# Side-chain replacements in an antibody Fv modelled against a halobacterial CBS domain protein

The target was a CBS domain protein from Halobacteria.

Target sequence: MSLDDLMRTDVVTTAPETPVDKVAAVMRDENVGSVVVVADGTPVGLVTDRDIAVRVAAGGEDPSTLTAESAMTPDPVTVDDDTGVFDLCTTMCDHEVRRMPVTDDGELVGIVTLDDLIVLLTAELGNLAGVIGAESPPY

Starting Fv, numbered sequentially along each chain: VH: QVQLQQPGAELVKPGASVRLSCKASGYKMTGARMYWVRQRPGQGLQSIGGIRTGNGNTNFNERFKTKATLTVDKSSSIAYLQLNSLTSEDSAVYYCTRDEGYSVDPIFYYWGQGTLVTVSA VL: DIQMTQTTSSLSASLGDRVTISCRASQDVNKMLNWYQQKPDGTVKLLIYYAKSLNSGVSSRFSGSGSGTDYSLTIKNLEQEDIATYFCQQSYKTPVTFGGGTKLEIK

Co-folded model of the target and the binder:
């Protein structure tokens, strides 16, 4: 079972220099609550709609002058693209995250989510059940 | 080494449609946006719109919403621009361009050589 | 739409000169301003992004500056290969828009 089958390669990303008002517009237009901040192909942070709400609405900062880099949570939990599914599950659990950027030699190549992982595992259970049915005696 | 390959020229008649292709190669990430830019003879550059190659979502310059359709074939990494109801005012060079693949800012890092569309009776 | 104005449409200079090409936006584009070079054969490449960041593989003879509504591209030590048309482009608001271009000739 390959991460290629699990991960999404259509990742919503932004540059560290991008103003936060532009990041918020991207969140609205792409219908996402978070955006991965990428520098030189490497995931360096995560910006959430909550981060923006706290900095702008509560903190009064000007979103046109605030950058993604200044608003992000740095050093997101990531996994390598050769990571096995069980190690992926363990990492997600240990770090209490619902999504992780996937890297190949440190370069962003995708994202995995808890929801996608559950869908994959459910499909694999279905495949295994089919094997059991095919090999089981009829009664 | 990102490369964008476009056919050199298309000759079409008024009232017809044409579909321009742009084949992308040399990059790993499929979430990039492909953009199309028009340059009429002796004039500047004008954005037509863009498409995210991963999900097919489009963003058009309003002036082109009825003239143009953007599509992508993910399996072959080919983006398409279809122009409808051509007139002589559609005669231009049409460039495809691409962002770097990990920013949503429409910065045109890579450019095709352009396709010259000539609309002539 | 944000209008981008390059008031100088044509510019003539000598080899080795320093030239500055100006670009004005109809509203603040928050340094989301890019510069492109179009060679006479029609090939286009990105020179500068985010007002002042040099694209990979572009000569350090090129530099960008500006903020708000006023931006410029500077080319120092002009070389024959710099014969081209230079366009600014804002990426702050949709639809993205280009300036009219500044054609540089070497006399």
């Amino acid at each position: 079972m390959s991460l290629d089958d699990l991960m999404r390669t259509d990742v919503v990303t932004t540059a560290p220099e991008t103003p936060v008002d532009k990041v918020a517009a991207v969140m609205r237009d792409e219908n996402v609550g978070s955006v991965v901040v990428v520098a030189d192909g490497t995931p360096v942070g995560l910006v959430t709609d909550r981060d923006i709400a706290v900095r702008v609405a509560a903190g009064g900062e000007d979103p046109s002058t605030l950058t993604a880099e200044s608003a992000m949570t740095p050093d997101p939990v990531t996994v390598d693209d050769d990571t096995g599914v069980f190690d992926l599950c363990t990492t997600m659990c240990d770090h209490e995250v619902r999504r992780m950027p996937v890297t190949d030699d440190g370069e962003l190549v995708g994202i995995v989510t808890l929801d996608d992982l559950i869908v994959l595992l459910t499909a694999e259970l279905g495949n295994l059940a089919g094997v059991i049915g095919a090999e089981s005696p009829p009664y | 080494q990102v490369q964008l390959q476009q056919p050199g020229a298309e000759l079409v008649k008024p009232g017809a449609s044409v579909r321009l292709s742009c084949k992308a190669s040399g990059y790993k990430m499929t979430g990039a946006r492909m953009y199309w830019v028009r340059q009429r003879p002796g004039q500047g550059l004008q954005s037509i719109g863009g498409i995210r190659t991963g999900n097919g979502n489009t963003n058009f310059n309003e002036r082109f919403k009825t003239k143009a359709t953007l599509t992508v074939d993910k399996s072959s990494s080919i983006a398409y621009l279809q122009l409808n109801s051509l007139t002589s005012e559609d005669s231009a060079v049409y460039y495809c361009t691409r962002d770097e693949g990990y920013s949503v800012d429409p910065i045109f890092y890579y450019w095709g050589q352009g396709t010259l569309v000539t609309v002539s009776a | 739409d944000i209008q981008m104005t390059q008031t100088t449409s044509s510019l003539s200079a000598s080899l080795g000169d320093r030239v500055t090409i100006s670009c004005r936006a109809s509203q603040d584009v928050n340094k989301m301003l890019n510069w492109y070079q179009q060679k006479p054969d029609g090939t286009v490449k990105l020179l500068i992004y985010y007002a002042k960041s040099l694209n990979s593989g572009v000569s350090s003879r090129f530099s960008g500056s500006g903020s708000g509504t006023d931006y410029s591209l500077t080319i120092k030590n002009l070389e024959q290969e710099d014969i081209a048309t230079y366009f600014c482009q804002q990426s702050y608001k949709t639809p993205v828009t280009f300036g009219g271009g500044t054609k540089l000739e070497i006399k």

All structures and binding effects described here came from computation rather than measurement.

## 1. Light Asn30 to Leu and Met32 to Tyr

Replacing light Asn30 with Leu and light Met32 with Tyr gave a large predicted loss against the template, the best design so far and initially the starting Fv. In CDR-L1, Asn30 had hydrogen-bonded to the backbone of target Ser64, while Met32 lay against target Pro19 and Lys22. The variant could not be placed reliably, and the effects of the replacements could not be separated.

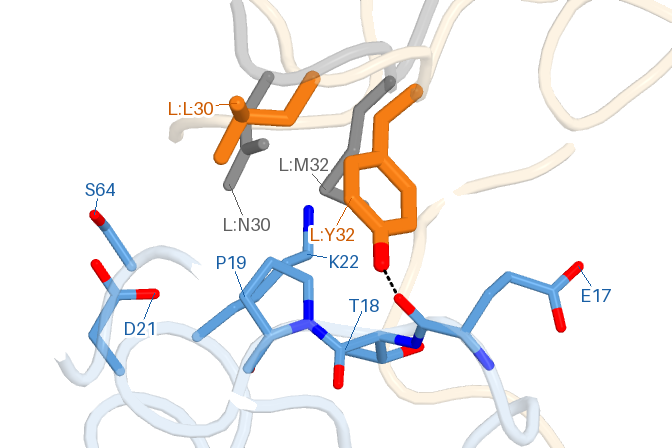
Light Asn30 to Leu and Met32 to Tyr near target Pro19, Lys22 and Ser64, with old side chains gray, new ones orange and target residues blue. The close-ups each come from a single predicted structure, whose polar contacts are dashed; the discussion ignores those that don't recur across predictions.

## 2. Heavy Arg52 to Asn and light Asn30 to Tyr

Heavy Arg52 to Asn, combined with light Asn30 to Tyr, was disfavored by the calculation. Arg52, in CDR-H2, had only grazed target Asp10, Val11, Val12 and Glu30. Removing a positive charge near these acids may have mattered, as may putting a rigid ring beside target Ser64, but no dependable complex emerged to test either idea.

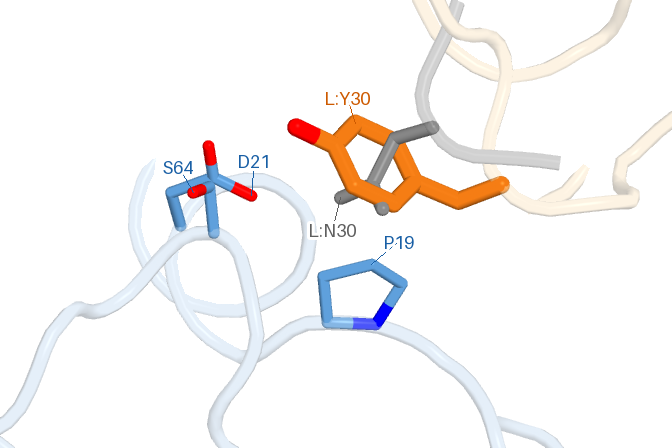
Light Asn30 to Tyr beside target Pro19, Asp21 and Ser64.

## 3. Light Lys93 to Arg

Predicted affinity was essentially unchanged when light Lys93 became Arg. This CDR-L3 lysine had no persistent partner, whereas arginine formed a salt bridge with target Asp21, and heavy Tyr102 gained a hydrogen bond to target Glu107. Exposed polar contacts often barely repay the cost of displacing water, which may explain the result. The template was retained.

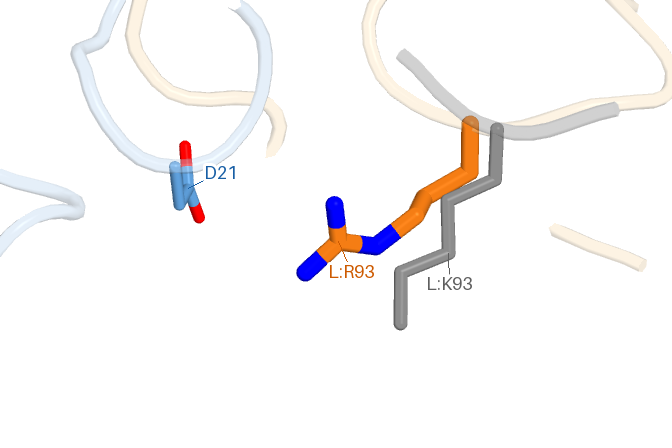
Light Lys93 to Arg beside target Asp21.

## 4. Heavy Met29, Tyr102 and Asp105 to Asn

Predicted affinity fell sharply with Asn at heavy positions 29, 102 and 105. Met29, in CDR-H1, had rested on target Val11. In CDR-H3, Tyr102 had packed against target Val38 and Gly41, and Asp105 had hydrogen-bonded to target Thr18. Losing nonpolar surface and a charged acceptor together plausibly weakened the interface, although the variant's position was too uncertain to confirm this.

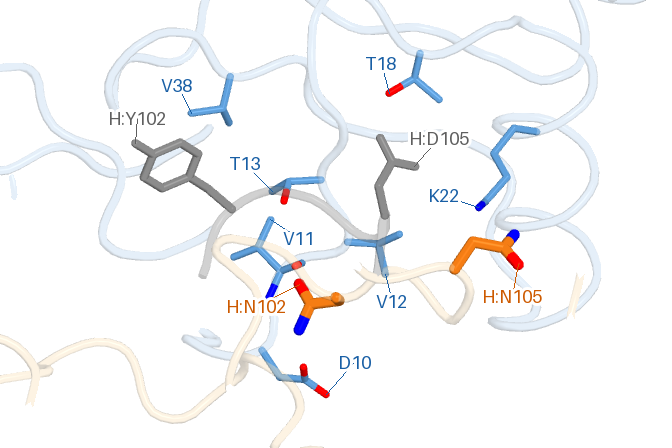
Heavy Tyr102 to Asn and Asp105 to Asn, laid onto the template's pose near target Val11, Thr13, Thr18 and Val38.

## 5. Heavy Asn55 to His

Heavy Asn55 to His was neutral in the calculation. The CDR-H2 asparagine had made only glancing contact with target Asp10 and Glu30, while histidine packed against Asp10 and hydrogen-bonded to it. This peripheral contact apparently added little, and the replacement was not kept.

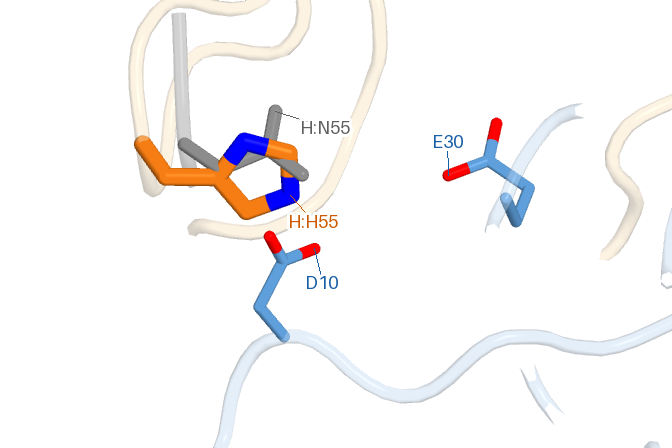
Heavy Asn55 to His near target Asp10 and Glu30.

## 6. Heavy Asn55 to Glu, heavy Ser103 to Ile and light Tyr92 to Glu

Together, heavy Asn55 to Glu, heavy Ser103 to Ile and light Tyr92 to Glu were expected to reduce affinity greatly. The backbone of Ser103 had bonded to target Thr13, and Tyr92 had packed against and hydrogen-bonded to target Asp21. No credible binding geometry was obtained. The glutamates might have been repelled by target Asp10 and Asp21, and isoleucine might have crowded Thr13.

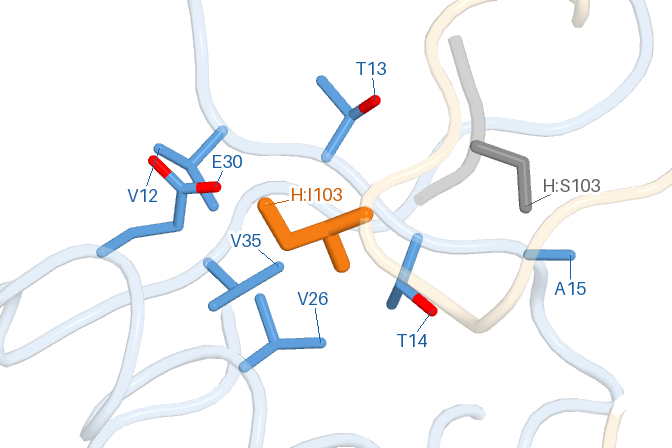
Heavy Ser103 to Ile, laid onto the template's pose near target Val12, Thr13 and Val26.

## 7. Heavy Ser103 to His and light Asn30 to Val

A predicted loss followed heavy Ser103 to His with light Asn30 to Val. Histidine added bulk where CDR-H3 met target Thr13, and valine lacked the amide that had bonded to target Ser64. Either could have been responsible, and the model did not settle on a clear arrangement.

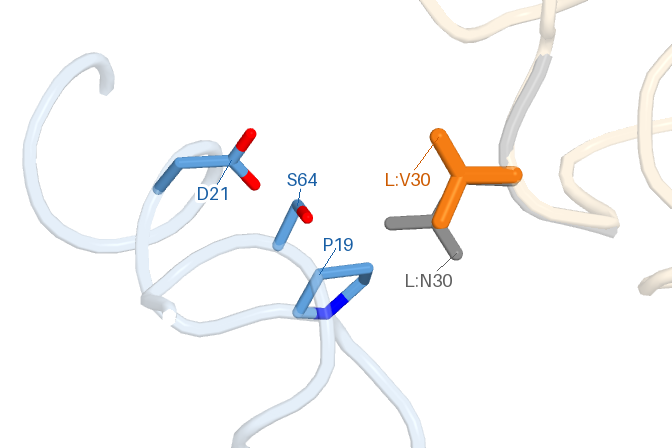
Light Asn30 to Val, laid onto the template's pose beside target Pro19, Asp21 and Ser64.

## 8. Heavy Tyr102 to Phe, Ser103 to Gly and Asp105 to Asn

The calculation strongly disfavored heavy Tyr102 to Phe, Ser103 to Gly and Asp105 to Asn in combination. These residues had held CDR-H3 against target Thr13 and Thr18. Glycine may have loosened the loop, and asparagine may have been a poorer partner for Thr18. Without a trustworthy complex, no single replacement could be blamed.

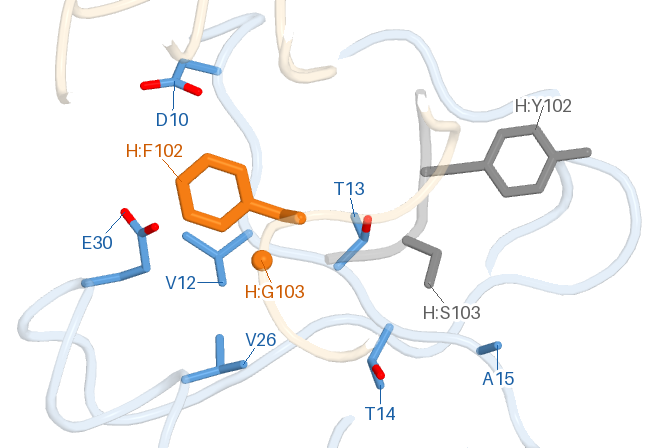
Heavy Tyr102 to Phe and Ser103 to Gly, laid onto the template's pose near target Val12, Thr13 and Thr14.

## 9. Heavy Thr30 to Ile

Heavy Thr30 to Ile left predicted affinity about where it was. In CDR-H1, a hydrogen bond to target Thr9 gave way to packing on the same residue. Heavy Lys28 and Met29 lost their packing on target Val109 and Val11, and the backbone bond of heavy Tyr102 moved from target Thr13 to Ala15. These shifts seemed to balance, and the template stood.

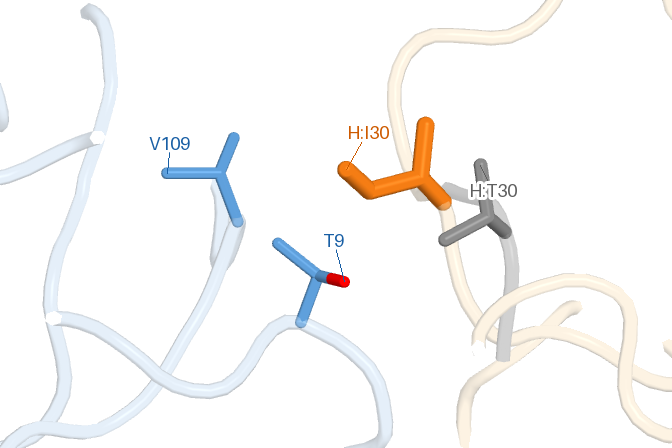
Heavy Thr30 to Ile near target Thr9 and Val109.

## 10. Light Asn30 to Leu

With light Asn30 to Leu alone, predicted affinity was much lower. Asparagine had packed against target Pro19 and Ser64 and bonded to the Ser64 backbone, which a leucine side chain cannot do. Although the variant had no reliable placement, this suggested that the site needed a suitably positioned hydrogen-bond donor. This replacement could by itself have accounted for trial 1.

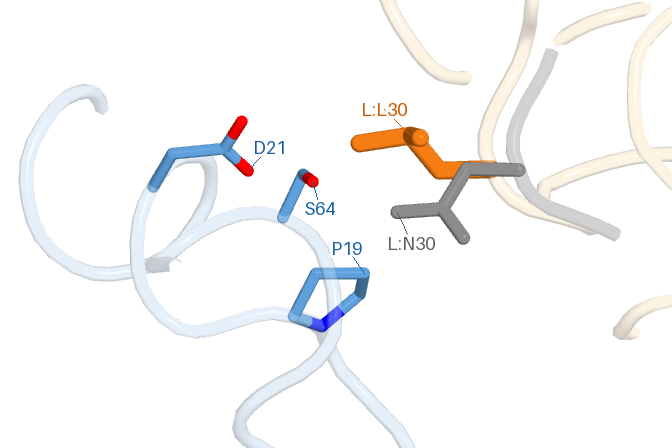
Light Asn30 to Leu beside target Pro19, Asp21 and Ser64.

## 11. Light Tyr50 to Phe

Light Tyr50 to Phe produced a predicted gain and became the template. Both rings packed from CDR-L2 against target Ala15 and Glu17, while heavy Met29 lost its contact with target Val11. The contacts did not explain the gain, though removing a hydroxyl with no target partner may have lowered the cost of burying the ring.

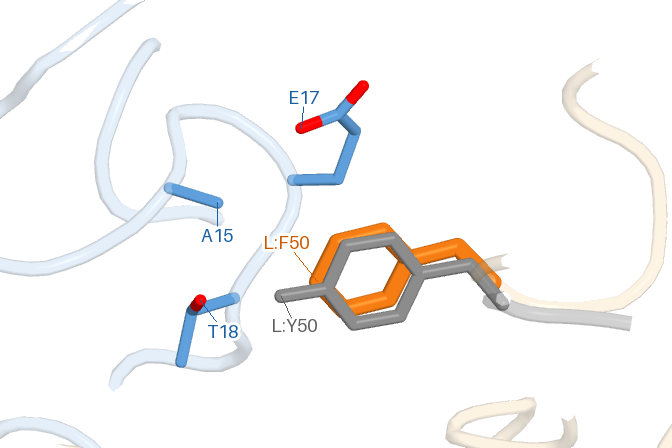
Light Tyr50 to Phe near target Ala15, Glu17 and Thr18.

## 12. Heavy Ser103 to Gly and light Ser91 to Tyr

Predicted affinity decreased steeply with heavy Ser103 to Gly and light Ser91 to Tyr. In the current template, Ser103 packed on target Val12 and bonded to the Thr13 backbone through both its own backbone and its hydroxyl. Ser91, in CDR-L3, just reached target Lys22. The variant's geometry was unresolved, but glycine removed that hydroxyl, and tyrosine may have been too large beside Lys22.

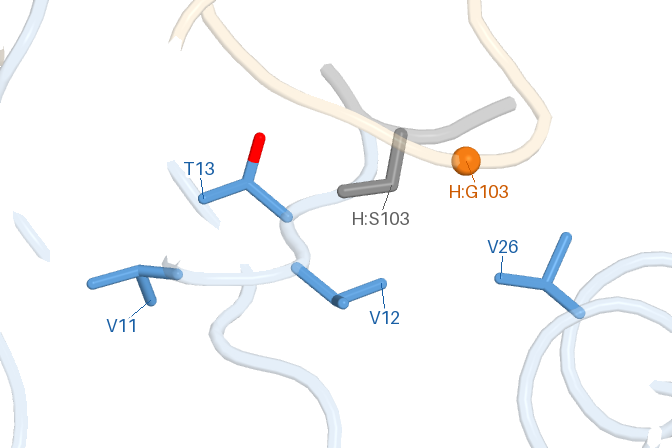
Heavy Ser103 to Gly near target Val11, Val12, Thr13 and Val26.

## 13. Heavy Val104 to Ile, heavy Pro106 to Asp and light Asn30 to Arg

Heavy Val104 to Ile, heavy Pro106 to Asp and light Asn30 to Arg were expected to enhance affinity greatly, and all were carried forward. Valine had packed against target Thr14, Lys22 and Val26. Isoleucine kept Thr14 and Val26, reached Val12 and made a backbone bond with Thr13. Asp106 formed a salt bridge with target Lys22, where proline had lacked a stable contact. Arg30 preserved the bond to the target Ser64 backbone and also bonded to its side chain.

Elsewhere, heavy Arg52 bonded to the target Val11 backbone, and heavy Asp105 and light Met32 gained packing on target Thr14 and Thr18, respectively. Better filling, charge pairing and hydrogen bonding could all have contributed, as none was tested alone.

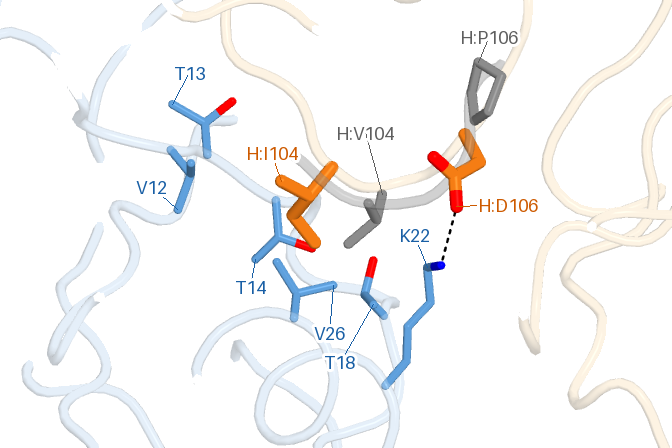
Heavy Val104 to Ile and Pro106 to Asp near target Val12, Thr14, Lys22 and Val26.

## 14. Heavy Tyr102 to Phe and light Thr94 to Arg

The calculation favored heavy Tyr102 to Phe with light Thr94 to Arg, and this variant became the template. Phenylalanine retained tyrosine's packing on target Val11 and its backbone bond with Thr13, and additionally contacted Thr9, Leu108 and Val109, a largely nonpolar patch. Thr94, in CDR-L3, had no lasting contact, whereas arginine formed salt bridges with Asp29 and Glu30 on the target helix, despite lying near the like charge of Lys22. Heavy Arg52 exchanged its bond to target Val11 for packing on Val12. The credit could not be divided between the replacements.

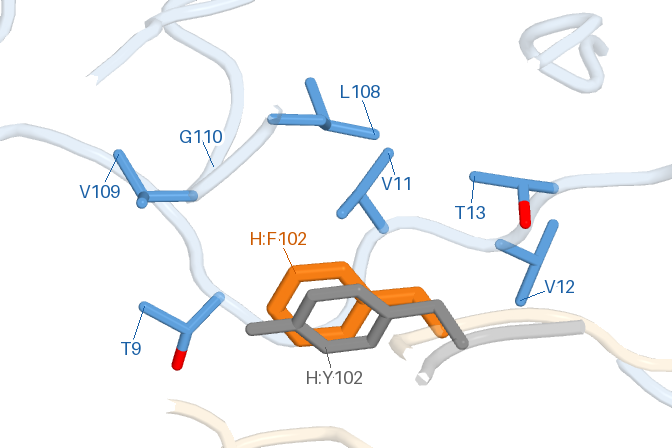
Heavy Tyr102 to Phe near target Thr9, Val11, Leu108 and Val109.

## 15. Light Tyr92 to Arg and Arg94 to His

Predicted affinity was lower after light Tyr92 to Arg and light Arg94 to His, so neither was kept. Arg92 formed a salt bridge with target Asp21 but gave up tyrosine's packing on Pro19 and Asp21. His94, shorter and mostly uncharged, lost the bridges to target Asp29 and Glu30. Heavy Arg52, Ile104 and Asp105 also lost some packing. The new ion pair apparently did not compensate.

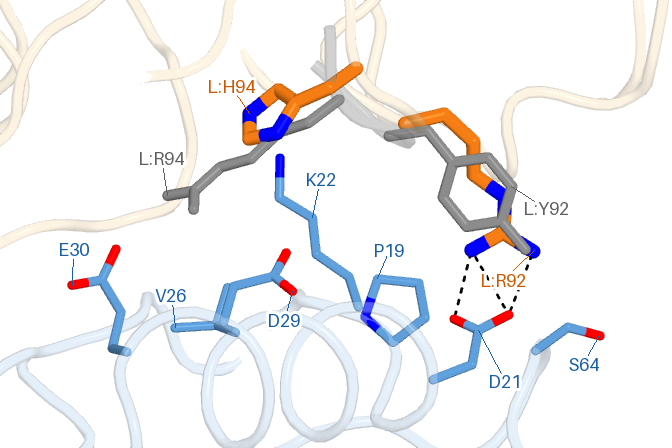
Light Tyr92 to Arg and Arg94 to His near target Pro19, Asp21, Asp29 and Glu30.

## The best design and the target's preferences

The variant from trial 14 was best overall, with a confidently modelled interface and much higher predicted affinity than the starting Fv. It carried heavy Phe102, Ile104 and Asp106, and light Arg30, Phe50 and Arg94.

Final Fv: VH: QVQLQQPGAELVKPGASVRLSCKASGYKMTGARMYWVRQRPGQGLQSIGGIRTGNGNTNFNERFKTKATLTVDKSSSIAYLQLNSLTSEDSAVYYCTRDEGFSIDDIFYYWGQGTLVTVSA VL: DIQMTQTTSSLSASLGDRVTISCRASQDVRKMLNWYQQKPDGTVKLLIYFAKSLNSGVSSRFSGSGSGTDYSLTIKNLEQEDIATYFCQQSYKRPVTFGGGTKLEIK

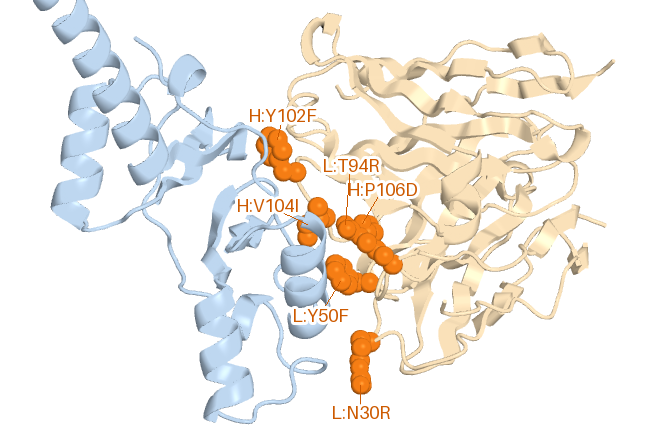
The final complex, with the target pale blue, the binder pale orange and side chains that differ from the start as orange spheres.

The predictions favored a CDR-H3 held by backbone hydrogen bonds to target Thr13. Around that anchor sat a nonpolar ring at heavy 102 against target Val11, Leu108 and Val109, serine at heavy 103, a branched aliphatic residue at heavy 104 against target Val12 and Val26, and aspartate at heavy 105 bonding to target Thr14 and Thr18. The target helix was matched by complementary charges, with heavy Asp106 facing Lys22, light Arg94 facing Asp29 and Glu30, and heavy Arg33 and Arg52 also pairing with Glu30. On the light chain, the calculation preferred a flexible donor at 30 for target Ser64, phenylalanine at 50 against target Ala15 and Glu17, and retention of Met32 and Tyr92 against target Pro19.

Extra contacts from heavy 55 and light 93 brought no predicted benefit. The clearest replacement to avoid was leucine at light 30. On the weaker evidence of combined replacements, the predictions also argued against valine or tyrosine there, and against giving up heavy Ser103, heavy Asp105, light Tyr92 or light Arg94.